Side-chain replacements in a minibinder against a CheX-like domain protein

The target is a chemotaxis phosphatase CheX-like domain-containing protein from Eubacteriales: MQNWLDQWKNAPVITRDNIPAIWKGGRSLDTLSQSEVLEILDRVMKDITNRLDTIQRSNQTPTLGPNDSCTVCTTFEGGYRATLTLCVDTNFLIHLAQRSMQEENVNAEDLEDFAKEYFNVICGQVAAKLFQAAHISSRFQIPKFSTGCYTPEETSQELVLNYTSNRNEGAQLIHKIPSEEENISDHTTKE

The starting design is a 63-residue minibinder with three helices: MSSEEARNAIAQFLGQFGEVAIDPDELKFIIKSAMKIAKEYAEESESKSFKIFLKLLEILLEN

Computed backbone of the complex, before any changes:
């Protein structure tokens, strides 16, 4: 009887060191469009979150104050280079944590732990779906948690997905692309 | 390896094997594998963070 470990050990392993060789002979290295990336982000966000509590897309920017919100953030590296930030109503995050932990009492340490693991899973599925859609290979950092709300920059480099719960609690998933591609066309500084 | 590093590594494992897994059945198999590994860590630790992480991984499989 084979187990999944034996099957897994025999599968090709993609590492940071062998990615160029794997991609060399096959597919185009084109990135997904911004709308396709947003679709993947939205699908992952809804698929994971709706297992815990109701969430839906919203056309309205939620009101997220510094005393009523939490932020969890990470940076993707590799073929997908972006910072993903989730800014969420604290009460909504507490409800998600309570359902995940199956506990009524969620202290501040528990809430931070939940937020980081929740975002770990979201980001892992984002990475997987980016590869499935376009063979984009990426990694992300350990999520960082803070209280308060991130204020999106007014640039074309930030794209925002707005959400609301059935209790009118808001969330924003903010996708920020670094401007390094624009810097490639600039002359470098002299020595 | 710290408990936080292990959970992050397992989450990244899911993303990295999404890079190898081309169809949904392979991805589901990889998620089940990640859950087995996380469960072994949870049995060695009474950390609430591993219990939270395991519940979130179960969500990926059950639906």
């Amino acid at each position: 009887m084979q187990n999944w470990l034996d099957q897994w050990k025999n599968a090709p392993v993609i590492t940071r060191d062998n990615i160029p060789a794997i991609w060399k002979g096959g597919r185009s290295l084109d990135t997904l469009s911004q709308s396709e990336v947003l679709e993947i982000l939205d699908r992952v966000m809804k698929d994971i979150t709706n297992r815990l509590d109701t969430i839906q897309r919203s056309n309205q920017t939620p009101t997220l104050g510094p005393n009523d919100s939490c932020t969890v953030c990470t940076t993707f590296e590799g073929g997908y280079r972006a910072t993903l930030t989730l800014c969420v109503d604290t009460n909504f995050l507490i409800h998600l944590a309570q359902r995940s932990m199956q506990e009524e009492n969620v202290n501040a340490e528990d809430l931070e732990d939940f937020a980081k693991e929740y975002f770990n899973v979201i980001c892992g599925q984002v990475a997987a779906k980016l590869f499935q859609a376009a063979h984009i290979s990426s990694r992300f950092q350990i999520p960082k948690f803070s209280t308060g709300c991130y204020t999106p920059e007014e640039t074309s480099q930030e794209l925002v997905l707005n959400y609301t719960s059935n209790r009118n609690e808001g969330a924003q998933l903010i996708h920020k692309i670094p401007s390094e591609e624009e810097n490639i066309s600039d002359h470098t500084t002299k020595e | 390896m710290s408990s936080e590093e292990a959970r992050n590594a397992i989450a990244q494992f899911l993303g990295q094997f999404g890079e190898v897994a081309i169809d949904p059945d392979e991805l589901k198999f990889i998620i089940k594998s990640a859950m087995k590994i996380a469960k072994e860590y949870a049995e060695e630790s009474e950390s609430k963070s591993f219990k939270i992480f395991l519940k979130l991984l179960e969500i990926l499989l059950e639906n």

All structures and binding effects reported here are computed, and none is measured.

The site centres on a helical stretch of the target where acidic D110, D113 and E117 lie among nonpolar F114, Y118 and V121. At the start, binder helix 3 covers this surface and reaches target M101, R51 and L52. Binder helix 1 runs past target K116 and N120 to strand residue F140 and loop residue I142. Aromatic side chains from binder helices 1 and 2 meet target W4 and W8. Each design is compared with the baseline, the best design up to that point.

Design 1. L56K probably costs affinity, according to the prediction. In the baseline, L56 of binder helix 3 rests against target F114, E117, Y118 and V121. The lysine variant yields no reliable bound structure, so its contacts are unknown. A plausible cause is that this largely nonpolar patch cannot accommodate a charge, even with E117 nearby. The baseline keeps L56.

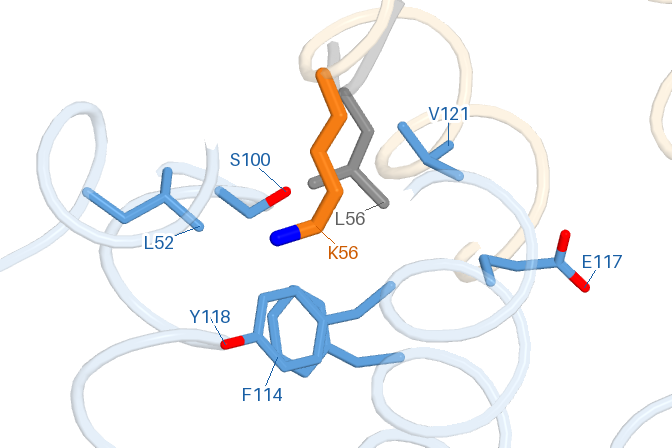
L56K is laid onto the earlier design's pose near target F114, E117, Y118 and V121, with the old side chain gray, the new one orange and target residues blue. The close-ups each come from a single predicted structure, whose polar contacts are dashed; the discussion ignores those that don't recur across predictions.

Design 2. Bearing E4D, the binder is predicted to bind with about the same strength. The shorter acid in helix 1 retains both the salt bridge to target K116 and the contact with target I142, but sits near the like charge of target E117. The pose shifts, and binder F17 moves from target W8 to I14. Either acid appears to serve, and E4 stays.

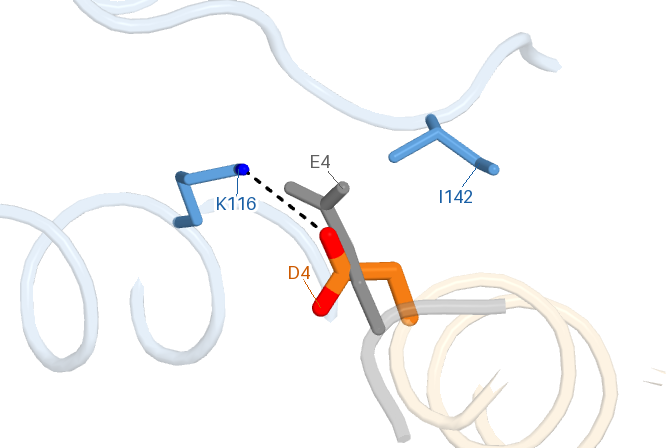
E4D is shown with target K116 and I142.

Design 3. In the calculations, R7L appears to boost binding. R7 in binder helix 1 lies against target E117 and forms a salt bridge with it, whereas leucine keeps only the packing. Binder N8 gains a hydrogen bond to the backbone of target Q141, and binder S49 loses one to target D113. The salt bridge is evidently dispensable, perhaps because its attraction barely repays the cost of removing water from two charges. R7L enters the baseline.

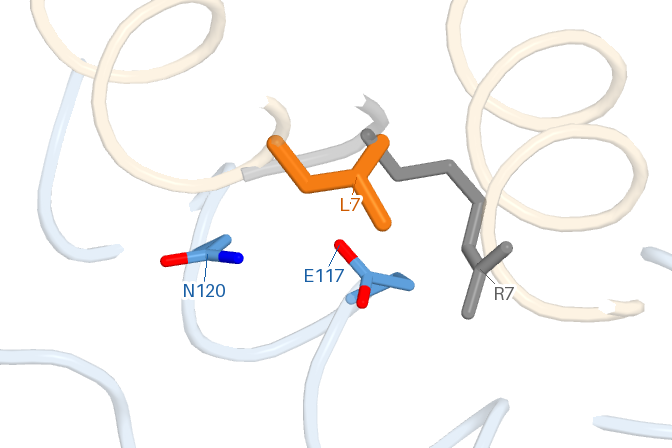
R7L is shown with target E117 and N120.

Design 4. Introduced into the baseline, E19A strengthens predicted binding. The glutamate in binder helix 1 has no persistent partner in the baseline, while alanine settles against target A128 and F131. A methyl group probably suits this nonpolar surface better than a long, charged side chain. E19A is carried forward.

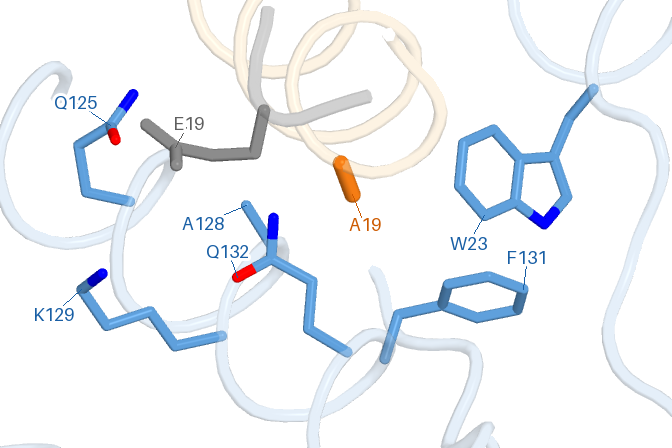
E19A is shown with target Q125, A128, F131 and Q132.

Design 5. Predicted binding by the A19G+F53E variant trails that of the baseline. Glycine loses the contact with target F131 and only grazes A128. In binder helix 3, F53 gives up its packing on target V121, and the new glutamate lies against the like-charged target E117. The pose shifts: binder E4 and L7 lose their contacts, while binder A11, L14 and S33 form new ones. Lost packing and charge repulsion are both plausible causes, and this pair does not separate them. Neither replacement is kept.

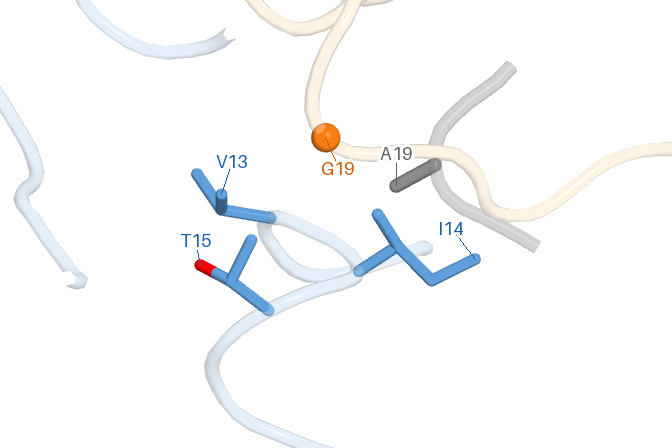
A19G is shown with target V13, I14 and T15, with the old binder laid onto the new pose.

Design 6. For F13W+K55R, predicted affinity goes up. In binder helix 1, F13 contacts target W8 and I14, and the larger tryptophan instead meets target W4 and W8. In helix 3, K55 only brushes target S100, M101 and Q102, whereas arginine makes firm contact with S100. The broader ring or the better-seated basic side chain could account for the gain. Both join the baseline.

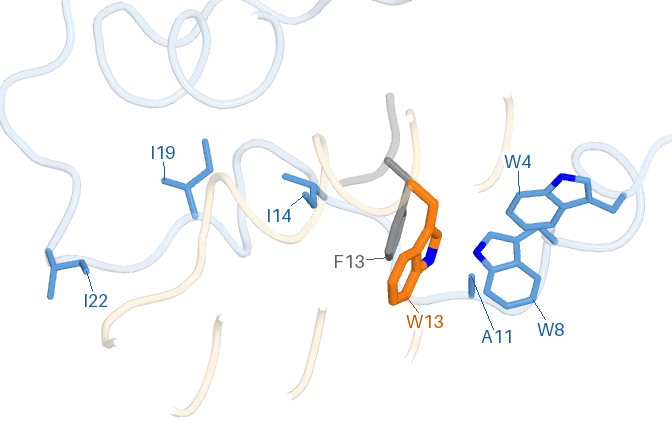
F13W is shown with target W4, W8, I14 and I19.

Design 7. The prediction for L60I is a probable loss in affinity. L60, near the end of binder helix 3, makes only marginal contact with target I48, V121 and Q125. With isoleucine, the backbone at this position hydrogen-bonds to target R51, and binder F53 gains contact with target E117. These contacts do not explain the loss, although isoleucine's branching close to the backbone generally suits a helix less well. L60 remains.

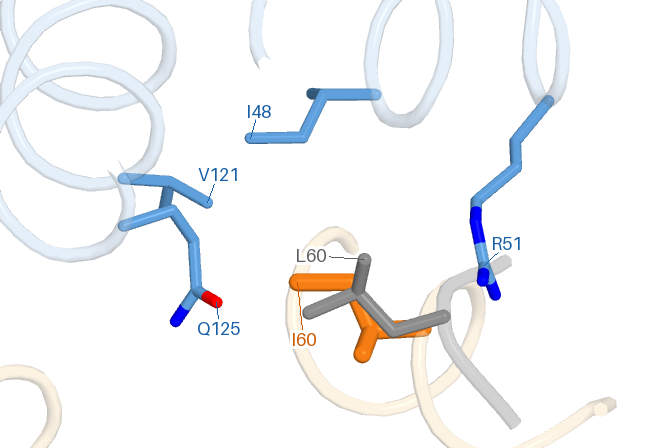
L60I is shown with target I48, R51, V121 and Q125.

Design 8. With Q12N, the binder is expected to hold the target more strongly. Both amides, in binder helix 1, lie against target R139 and F140 and hydrogen-bond to the F140 backbone. Binder A11 gains contact with target F140 and binder F53 with target E117, while binder E5 and I10 lose contact with target I142 and W4, respectively. The shorter side chain may let the helix sit closer to the strand while preserving the bond. Q12N is adopted.

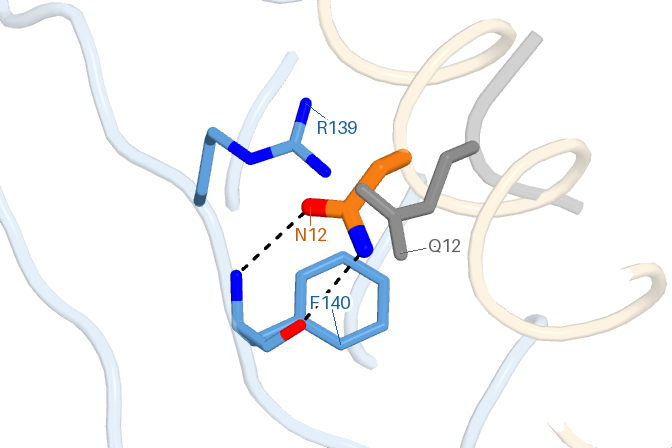
Q12N is shown with target R139 and F140.

Design 9. I52K+N63Y appears to compromise binding severely in the model. In the baseline, I52 of binder helix 3 fits among target M101, D113, F114 and E117, and the terminal N63 rests on target R51. No dependable pose emerges for the variant. Placing a charge against M101 and F114 is a likely cause, but the bulky tyrosine may also contribute. The baseline is unchanged.

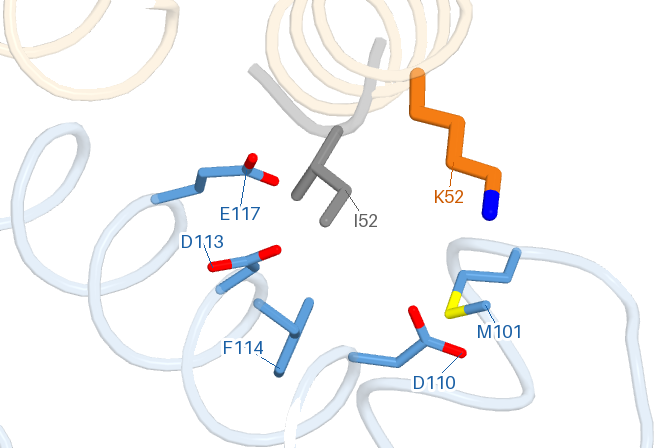
I52K is shown with target M101, D110, D113, F114 and E117.

Design 10. Applied to the baseline, N63S leaves predicted binding essentially unaltered. Asparagine at the binder's tail lies against target R51, and the smaller serine scarcely reaches it. That contact therefore seems to contribute little. N63 is retained.

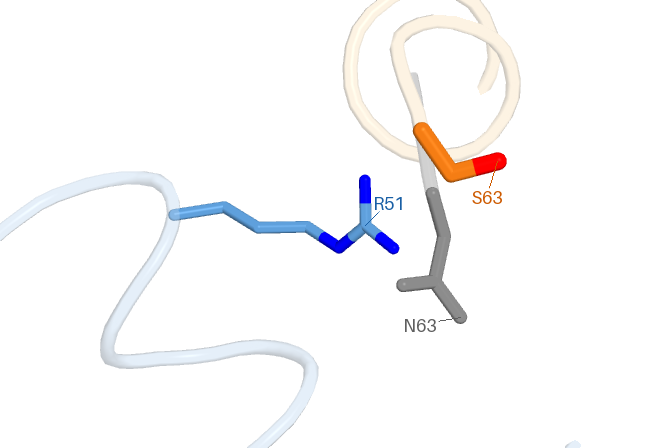
N63S is shown with target R51.

Design 11. Computed binding by the G18L+I59L variant surpasses that of the baseline. In binder helix 1, G18 has a backbone hydrogen bond to target Q132, while leucine shows only light contact with target Q125, A128 and Q132. At position 59 in helix 3, both side chains meet target R51 and L52, and the backbone hydrogen bond to R51 persists. The contacts offer no clear explanation. Leucine favors a helix more than either residue it replaces, which may help, but neither replacement is tested alone. Both are carried forward.

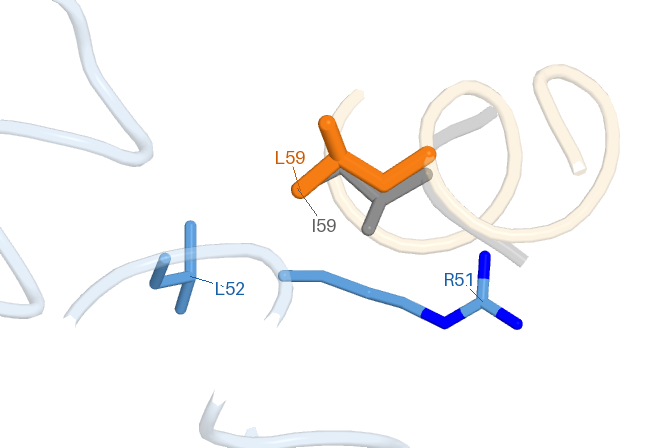
I59L is shown with target R51 and L52.

Design 12. For A11M, predicted affinity falls sharply. A11 in binder helix 1 sits against target N120 and F140, and methionine extends further to target V121 and G124. Binder L7, F17 and I30 gain contacts elsewhere, but binder F53 loses its contact with target E117. More contact does not mean a better fit here: the long side chain probably crowds a space suited to a methyl group. A11 stays.

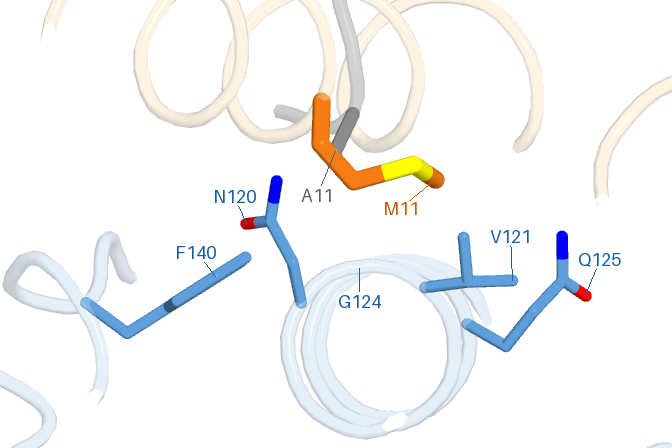
A11M is shown with target N120, V121, G124 and F140.

Design 13. W13I+E40F+N63P probably makes no real difference to predicted affinity. Binder W13 contacts target W8 in the baseline, and isoleucine reaches target W4, W8 and I19. In binder helix 2, E40 has no regular partner, and phenylalanine only skims target M1 and Q7. Proline at the binder's tail gives up a faint contact with target R51. The three may each be neutral or may offset one another. None is adopted.

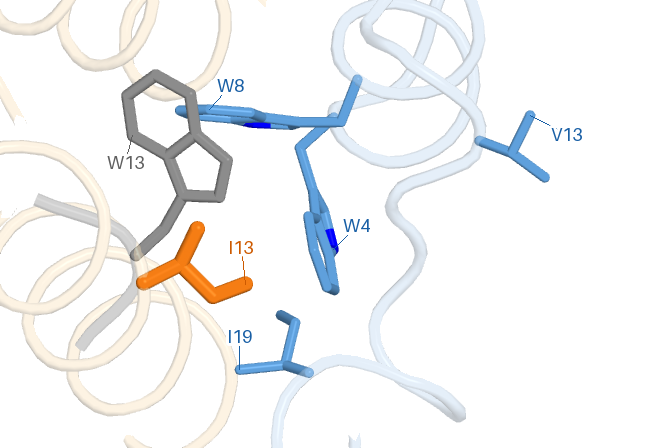
W13I is shown with target W4, W8, V13 and I19.

Design 14. Carrying Q16E+F17S+S49G, the binder is modelled to bind more strongly. Q16 in binder helix 1 lies against target W23; glutamate keeps that contact and adds a hydrogen bond to W23 and a salt bridge to target R139. Serine at binder position 17 gives up a slight contact with W23, and glycine at position 49 in helix 3 trades packing on target E117 for a light touch on D113 and E117. Binder M1, I10 and W13 gain contacts with target P20, I19 and I22, respectively. The new polar pairings are an attractive explanation, although Q16E is not isolated. All three enter the baseline.

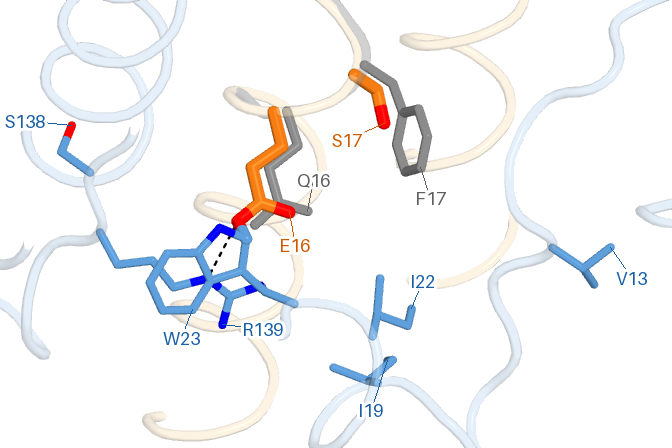
Q16E+F17S is shown with target I19, I22, W23 and R139.

Design 15. By computation, F29D+I52Q+F53R appears to weaken binding greatly. Aspartate in binder helix 2 loses the contact F29 makes with target W8. Glutamine at binder position 52 keeps the neighbors of isoleucine but puts a polar amide against target M101 and F114. Arginine at position 53 forms a salt bridge with target E117 and leaves V121. Binder V20 gains contact with target W8, while binder E16 and L60 lose packing on target W23 and R51. The new salt bridge apparently cannot compensate for removing three nonpolar side chains, whose separate effects are unknown. The baseline stands.

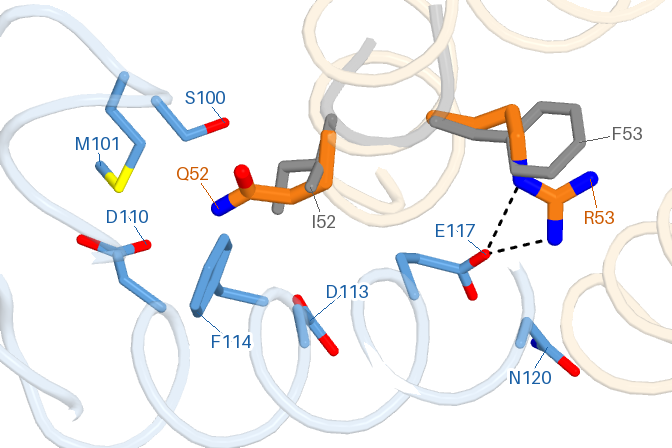
I52Q+F53R is shown with target M101, D113, F114 and E117.

The best overall is design 14, which carries R7L+Q12N+F13W+Q16E+F17S+G18L+E19A+S49G+K55R+I59L. It is predicted to bind far better than the starting design, with a confidently modelled interface.

Its sequence is: MSSEEALNAIANWLGESLAVAIDPDELKFIIKSAMKIAKEYAEESESKGFKIFLRLLELLLEN

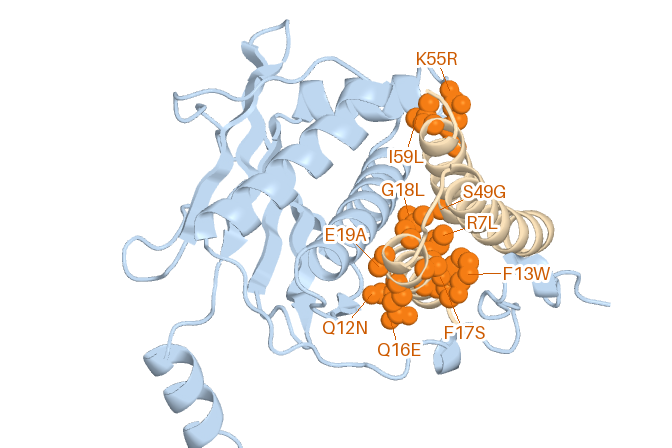
The whole final complex is shown with the target pale blue, the binder pale orange and side chains that differ from the start as orange spheres.

For this target, the predictions favor a nonpolar face on binder helix 3, with I52, F53 and L56 covering target M101, F114, Y118 and V121, and leucines at 59 and 60 beside target R51. In helix 1 they favor leucine at 7 against target E117, and alanines at 11 and 19 against target N120 and F140 and against A128 and F131, respectively. Binder W13 and F29 supply nonpolar contact with target I14, I22 and W8 in the final model.

The favored polar contacts surround this core: an acid at binder position 4 for target K116, amides at 8 and 12 for the target backbone at F140 and Q141, and glutamate at 16 for target W23 and R139. Binder E44 and K48 also pair with target R16 and D110, though neither is varied. The predictions argue against bulk at binder position 11, isoleucine at 60, and charged or polar side chains at 52, 53 and 56, even with target acids close by. The evidence for 52 and 53 comes only from combined replacements.